User: The target is UPF0342 protein BW727_100322 from Carnobacteriaceae.

Target sequence: MKNIYDIAYDLEKELRQQPSFEELKEAFVAVQKDPEAKALFAEFTGMQQEIQMMQMTGQPLEEDYIENAQEIAGRASENELIKGMMTAEQQLSTVIEDINKIIVRPLQEMYQENTEPTE

Starting binder: MFKDPMELTMAYLNVQGSAVRVKRLIREAKESGDSPEDWKKVEKAEEKLEEDIDAAIEVIIDFLKRHFGQ

The predicted pose of the binder on its target:
């Protein structure tokens, strides 16, 4: 009889074979193969790290920085390869949330109020 | 758990940009002698900031629904 962790590793194997996982992998590779998309994605993620650091240290964002960051984000949001990667990531997120709902069902049933069944 | 950091990042930047712009326009209105025209610019910028805050709230709610259920 498999223990719960053996089952979790089987779930990992199946997740790697999901169409949405393969689509995300292909979309990510497509971004990395296109020099413009690759550079823009790196610029966007680098900007996100800078903003996070500024927030952690309390450093205020200057108006010129914000304008430049908005331009980078706008270009990234309009890049077809980056858009494709974001769409694929959302699809995989849906699969993971569906799995999570199944996993938490015993807890949901335990906390559910007992009422008479409706017809 | 996956985030959609682009939408959250854009919402954050929009609010920050509007807030900084309001602060600048208030300073400029005071430096120009409190003209009604300059204070009208401040009022319009404050309306824009409120719109960006409302939009950011919607982005956050939508993100939470997608990643943590209804």
């Amino acid at each position: 009889m498999k223990n719960i962790y053996d089952i979790a590793y089987d779930l990992e194997k199946e997740l790697r074979q999901q169409p949405s996982f393969e689509e995300l992998k292909e979309a990510f590779v497509a971004v990395q193969k296109d020099p413009e998309a690759k550079a823009l994605f790196a610029e966007f993620t680098g900007m996100q790290q800078e903003i996070q650091m500024m927030q952690m240290t309390g450093q205020p964002l200057e108006e010129d920085y914000i304008e430049n960051a908005q331009e980078i984000a706008g270009r990234a949001s309009e890049n077809e390869l980056i858009k494709g990667m974001m769409t694929a990531e959302q699809q995989l997120s849906t699969v993971i949330e569906d799995i999570n709902k199944i996993i938490v069902r015993p807890l949901q049933e335990m906390y559910q109020e007992n009422t008479e069944p409706t017809e | 758990m996956f985030k959609d950091p682009m939408e959250l990042t854009m919402a954050y930047l929009n609010v920050q940009g509007s807030a900084v712009r309001v602060k600048r326009l208030i300073r400029e209105a005071k430096e120009s002698g409190d003209s009604p025209e300059d204070w009208k610019k401040v009022e319009k910028a404050e309306e824009k900031l409120e719109e960006d805050i409302d939009a950011a709230i919607e982005v956050i709610i939508d993100f939470l629904k997608r990643h943590f259920g209804q």

Reply: All structures and binding outcomes here are computational estimates, and none has been measured.

User: The first mutant of the binder carries p.Pro5Ala and p.Asn14Asp. What happens?

Reply: In the binder's first helix, Pro5 grazes target Gln48, and Asn14 hydrogen-bonds to target Gln70. Predicted affinity increases, and this mutant becomes the working design. Ala5 brushes target Phe44 and Gln48, while Asp14 keeps the bond. Binder Met1 gains contact with target Glu89 and Ser93, and Phe2 with target Ile82, while binder Arg66 and His67 let go of target Gln90 and Ser93. Removing proline may let the start of the helix settle differently, though neither change is tested alone.

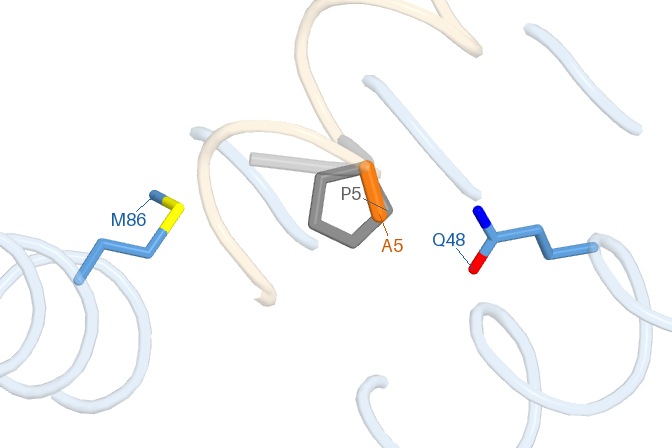
The p.Pro5Ala site, with the old side chain gray, the new one orange, and target Gln48 and Met86 blue. Only one of the repeated predictions is pictured each time, with dashes for its possible hydrogen bonds; the text follows the consensus of the predictions, so the two can differ.

User: What about p.Ala5Gln, p.Met6Leu and p.Arg24Lys?

Reply: Ala5 has only light contacts, Met6 nestles among target Phe44, Ala73, Ala76, Ser77 and Met86, and Arg24 forms a salt bridge with target Glu63. The combination is predicted to be harmless, but is not kept. Gln5 rests on target Gln48, Leu6 fills much the same pocket, and Lys24 preserves the bridge, so similar chemistry probably does similar work.

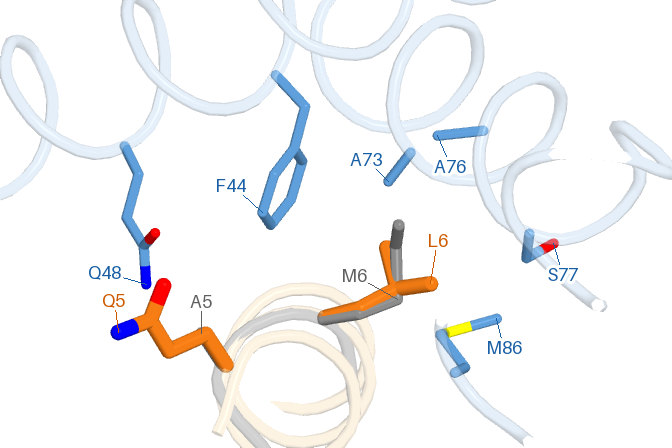
Changes p.Met6Leu and p.Ala5Gln beside target Phe44, Gln48, Ala73, Ser77 and Met86.

User: And p.Phe2Val, p.Ala5Val and p.Asp14Glu?

Reply: Phe2 sits against target Phe41, Phe44, Ile82, Met85 and Met86. Binder Ala5 skims the surface, and Asp14 bonds to target Gln70. This mutant ranks lower. Val2 loses target Phe44 and Ile82, although Val5 meets target Phe44 and Gln48 and Glu14 retains the bond. Valine may be too small for the hydrophobic patch that the ring covers.

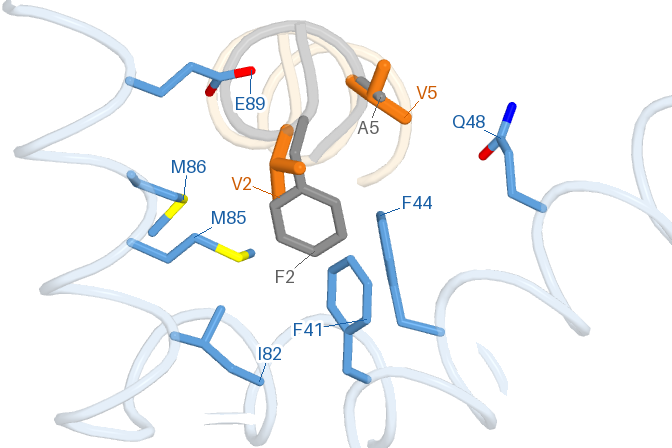
Changes p.Phe2Val and p.Ala5Val with target Phe41, Phe44, Gln48, Ile82 and Met85.

User: How do p.Met6Trp, p.Arg24Asn and p.Arg66Tyr fare?

Reply: Met6 occupies the pocket by target Phe44, Arg24 pairs with target Glu63, and Arg66, in the binder's second helix, just reaches target Glu97. Predicted affinity decreases sharply. Trp6 loses target Ala73, Asn24 makes only a hydrogen bond, and Tyr66 lies against target Ser93 and Glu97. Binder Tyr12 also loses its bond to target Gln55. Crowding in the pocket and the missing charge pair could both contribute.

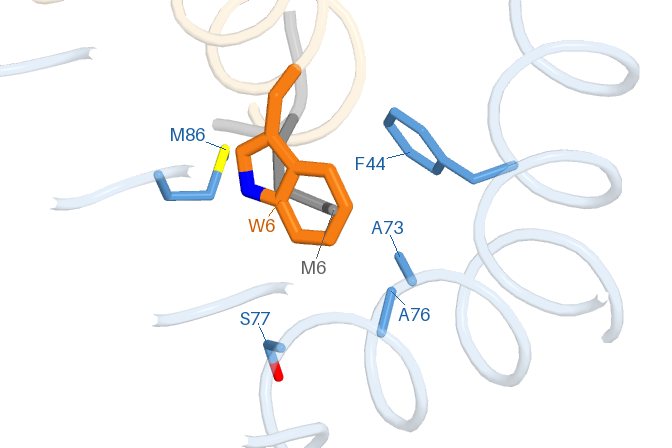
Change p.Met6Trp among target Phe44, Ala73, Ala76, Ser77 and Met86.

User: What do p.Lys3Phe and p.Arg66Asp do?

Reply: Lys3 leans on target Met86 and Gln90, with its backbone bonded to target Glu89, while Arg66 grazes target Glu97. The predicted effect is negative. Both new residues keep those partners, so the contacts offer little explanation. Losing positive charge near the target's glutamates is one possibility.

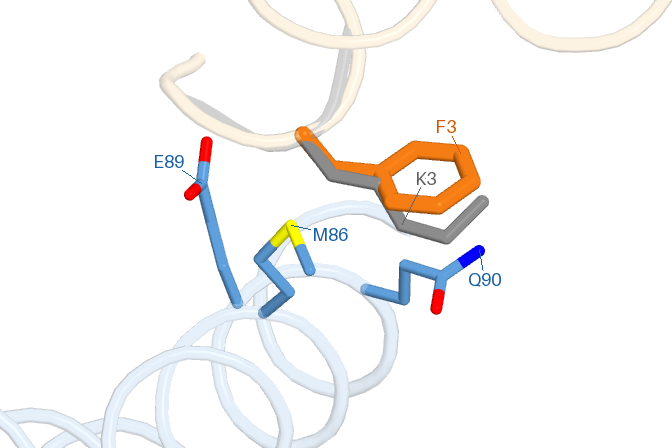
Change p.Lys3Phe beside target Met86, Glu89 and Gln90.

User: What about p.Ala5Ile with p.His67Tyr?

Reply: Ala5 lightly contacts target Phe44 and Gln48, as His67 does target Glu97 and Asn100. Predicted affinity is essentially unchanged, and the working design stays. Ile5 sits more snugly against the same partners and Tyr67 makes a backbone hydrogen bond with target Asn100, but binder Phe2 loses target Ile82. The gains and the loss may cancel.

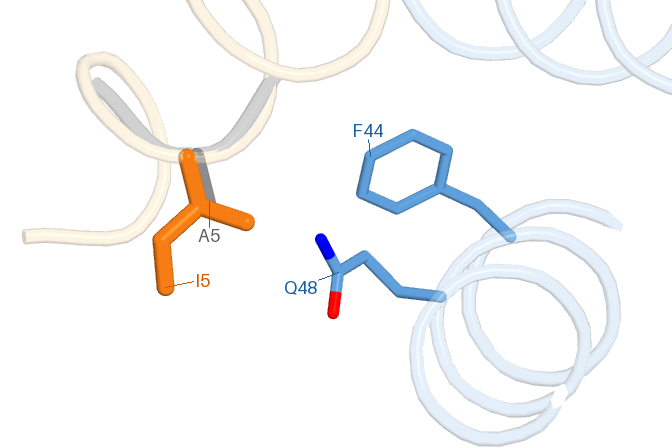
Change p.Ala5Ile next to target Phe44 and Gln48.

User: And p.Tyr12Arg with p.Arg24Gln?

Reply: Tyr12 contacts target Ile51 and Leu61 and hydrogen-bonds to target Gln55, while Arg24 bridges to target Glu63. The mutant underperforms badly in silico. It cannot be placed reliably on the target, so its contacts are unknown. Plausibly, a charge suits those hydrophobic neighbours poorly, and neutral glutamine cannot replace the salt bridge.

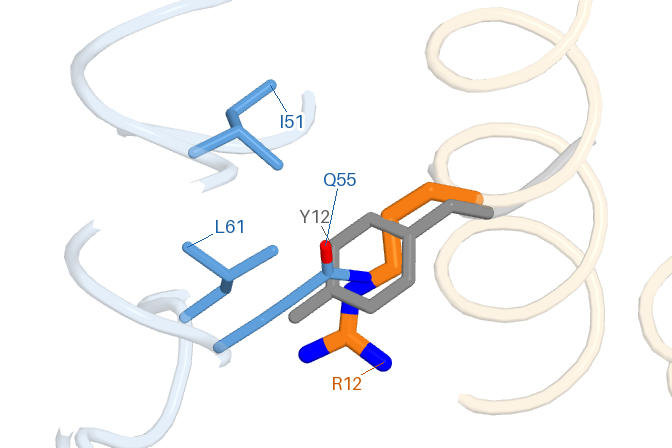
Change p.Tyr12Arg with target Ile51, Gln55 and Leu61.

User: How about p.Met6Leu, p.Tyr12Phe and p.Gln16Ala?

Reply: Met6 fills the pocket by target Phe44, Tyr12 spans target Ile51, Gln55 and Leu61, and Gln16 skims target Leu61 and Ile66. This mutant outperforms the working design in silico and replaces it. Leu6 keeps all of methionine's partners, Phe12 retains only target Leu61, and Ala16 grazes target Ile66. Binder His67 gains a hydrogen bond to target Glu97, while Leu13 loses target Ile51. These contacts do not readily explain the gain. Leucine's lower flexibility or alanine's preference for helices might help, but no single change can take the credit.

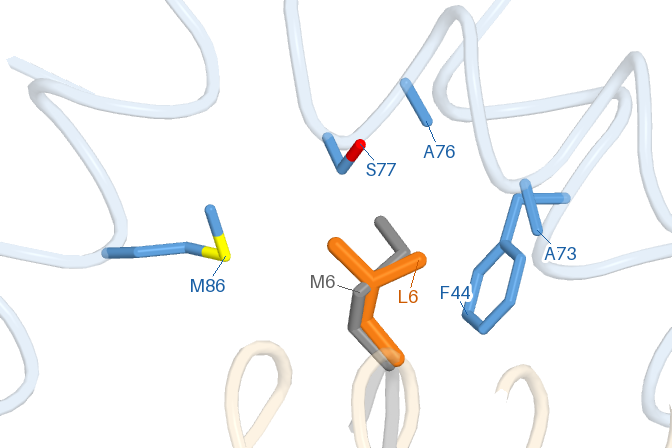
Change p.Met6Leu surrounded by target Phe44, Ala73, Ala76, Ser77 and Met86.

User: What happens with p.Ile26Thr, p.Glu50Ala and p.Phe63Tyr?

Reply: Binder Ile26, in the first helix, and Glu50 and Phe63, in the second, have no consistent contact with the target. The mutant ranks about level and is not adopted. The replacements also stay off the interface, which probably explains the result, although binder Phe12 picks up target Ile51.

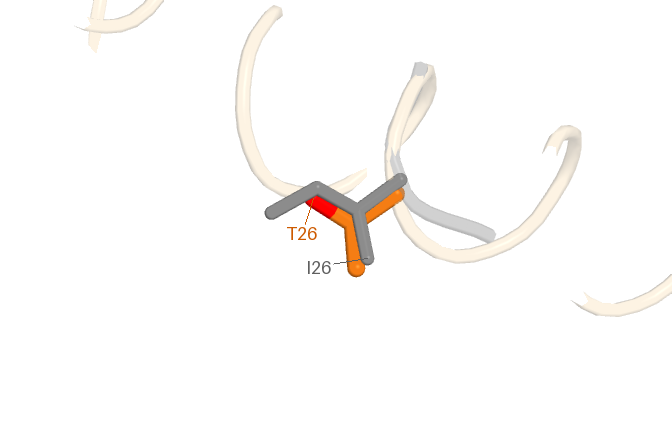
Change p.Ile26Thr, with no target residue near enough to draw.

User: And p.Leu13Tyr with p.Asp14Gln?

Reply: Leu13 rests on target Ala69 and Gln70, with a backbone hydrogen bond to the latter, and Asp14 also bonds to target Gln70. The predicted effect is strongly negative. No dependable binding arrangement emerges. Tyrosine may be too bulky here, though the change at position 14 could matter too.

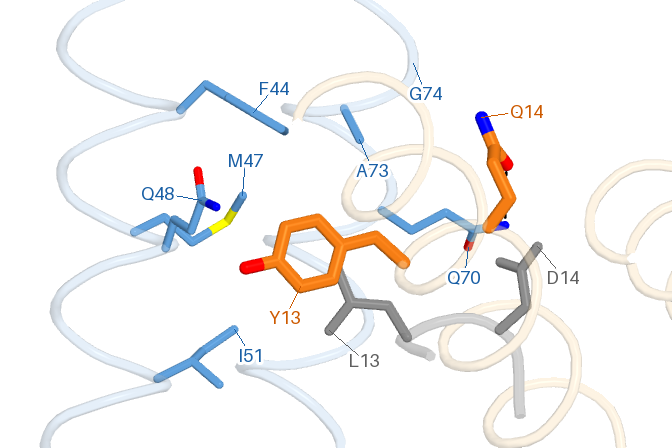
Changes p.Leu13Tyr and p.Asp14Gln with target Met47, Ile51, Gln70 and Ala73.

User: What do p.Leu6Thr and p.Arg24Lys do?

Reply: Leu6 contacts target Phe44, Ala73, Ala76, Ser77 and Met86, and Arg24 pairs with target Glu63. This mutant ranks far lower. Thr6 hydrogen-bonds to target Gln48 but loses target Ala73, Ala76 and Ser77, and binder Asp14 and His67 lose their hydrogen bonds. Since Lys24 keeps the bridge, the likelier cause is a small polar residue underfilling a mostly hydrophobic pocket.

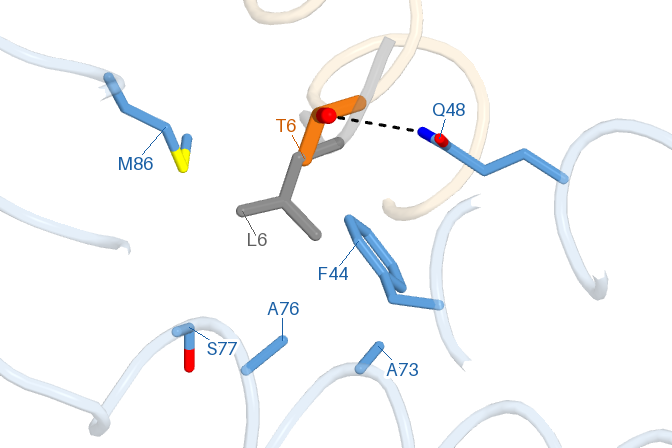
Change p.Leu6Thr with target Phe44, Gln48, Ala73, Ala76, Ser77 and Met86.

User: How do p.Ala5Thr, p.Thr9Trp and p.Leu13Ile fare?

Reply: Ala5 brushes target Phe44 and Gln48, Thr9 lies against target Phe44, and Leu13 meets target Ala69 and Gln70. The set is predicted to be very harmful. The binder's placement becomes uncertain, leaving no contacts to interpret. Tryptophan may not fit where threonine sits, and the new beta-branched residues may strain the helix.

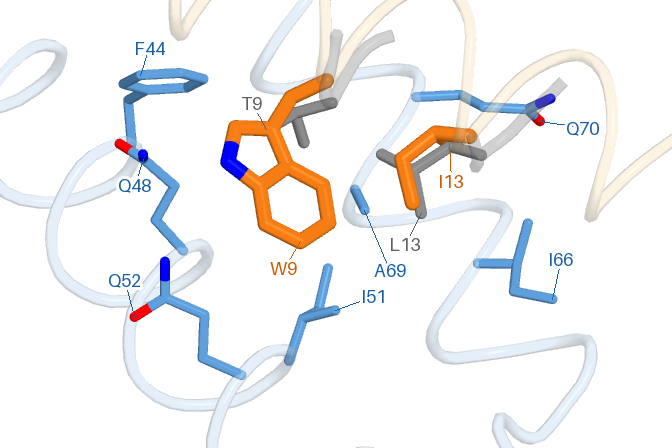
Changes p.Leu13Ile and p.Thr9Trp with target Phe44, Gln48, Ile51, Ala69 and Gln70.

User: What about p.Lys3Met, p.Leu13Phe and p.Arg24His?

Reply: Lys3 touches target Met86, Glu89 and Gln90, Leu13 sits on target Ala69 and Gln70, and Arg24 bridges to target Glu63. Predicted affinity decreases steeply, and the modelled complex is unreliable. A ring at position 13 might crowd the target helix, while the other changes remove positive charge near its glutamates.

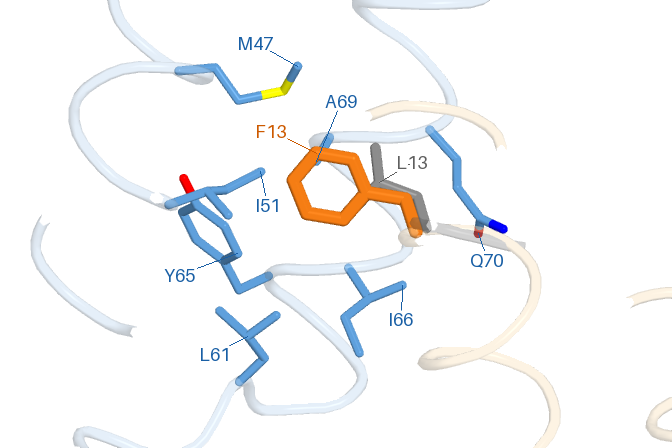
Change p.Leu13Phe laid onto the working design's pose, near target Met47, Ile51, Ile66, Ala69 and Gln70.

User: And p.Met1Ile, p.Phe2Arg and p.Ala5Lys?

Reply: Met1, just before the first helix, rests on target Glu89 and Ser93. Phe2 covers the hydrophobic patch around target Phe41, and Ala5 grazes target Phe44 and Gln48. The mutant greatly underperforms in silico, with no trustworthy pose. Burying arginine's charge in that patch would probably be costly, though the other changes may contribute.

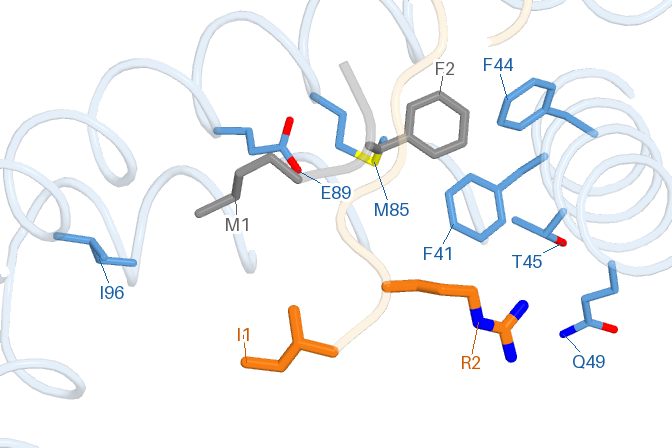
Changes p.Phe2Arg and p.Met1Ile laid onto the working design's pose, near target Phe41, Phe44, Met85 and Glu89.

User: What happens with p.Leu6Ile and p.Arg24Lys?

Reply: Leu6 reaches across its pocket from target Phe44 to Ala73, and Arg24 pairs with target Glu63. Predicted affinity decreases. Ile6 loses target Ala73 and binder Met10 loses target Ser77, while Lys24 holds the bridge. Branching close to the backbone may fit this pocket less well. Still, the drop is smaller than for the Thr6 mutant, which is otherwise identical, so isoleucine appears to suit the site better than threonine.

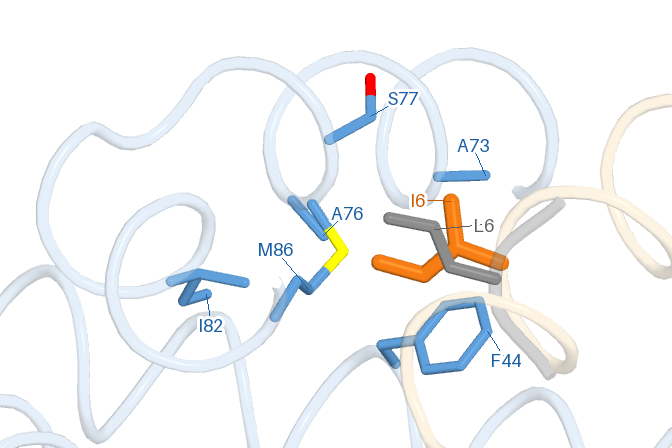
Change p.Leu6Ile among target Phe44, Ala73, Ala76, Ser77, Ile82 and Met86.

User: How about p.Leu6Phe with p.Leu13Ile?

Reply: Leu6 sits in the pocket between target Phe44 and Ala73, and Leu13 lies on target Ala69 and Gln70. This mutant ranks much lower. Phe6 loses target Ala73, while Ile13 adds target Met47 and Ile51 but gives up the backbone bond to target Gln70. Binder Phe2, Phe12 and Val20 also gain contacts, so a poor fit in shape may outweigh the extra touching.

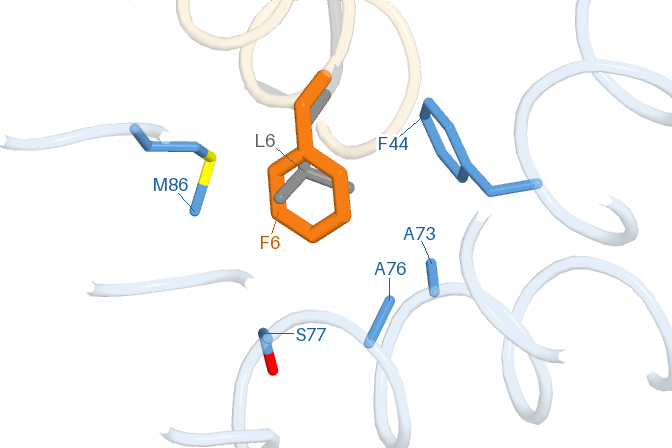
Change p.Leu6Phe beside target Phe44, Ala73, Ala76, Ser77 and Met86.

User: Which design is best overall?

Reply: It is the working design carrying p.Pro5Ala, p.Met6Leu, p.Tyr12Phe, p.Asn14Asp and p.Gln16Ala. It ranks far higher than the start, and its interface is predicted with confidence.

Final binder: MFKDALELTMAFLDVAGSAVRVKRLIREAKESGDSPEDWKKVEKAEEKLEEDIDAAIEVIIDFLKRHFGQ

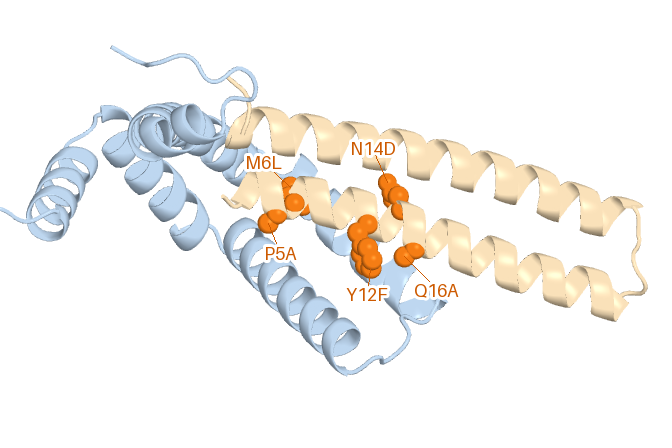
The whole final complex, with the target pale blue, the binder pale orange, and side chains that differ from the start as orange spheres.

User: What does this target want from a binder?

Reply: The predictions favor an interface carried by the binder's first helix, with hydrophobic side chains of closely matched shape. Phe2 covers target Phe41, Phe44, Ile82, Met85 and Met86. Position 6 suits leucine or methionine, the only residues tried there that reach target Ala73. Position 12 takes an uncharged aromatic ring against target Leu61, and position 13 leucine against target Ala69 and Gln70. Binder Thr9 and Met10 fill in between, on target Phe44 and on target Ala73 and Ser77 respectively.

Around that core, the favored design has Lys3 near target Glu89, Asp14 bonded to target Gln70, His67 bonded to target Glu97, and a positive charge at position 24 facing target Glu63. Alanine is enough at positions 5 and 16.

The predictions argue against a small or charged residue at position 2, aromatic or beta-branched residues at 6 and 13, great bulk at 9, a charge at 12, and a neutral residue at 24. Each of these warnings is an inference from mutants that carry several changes at once.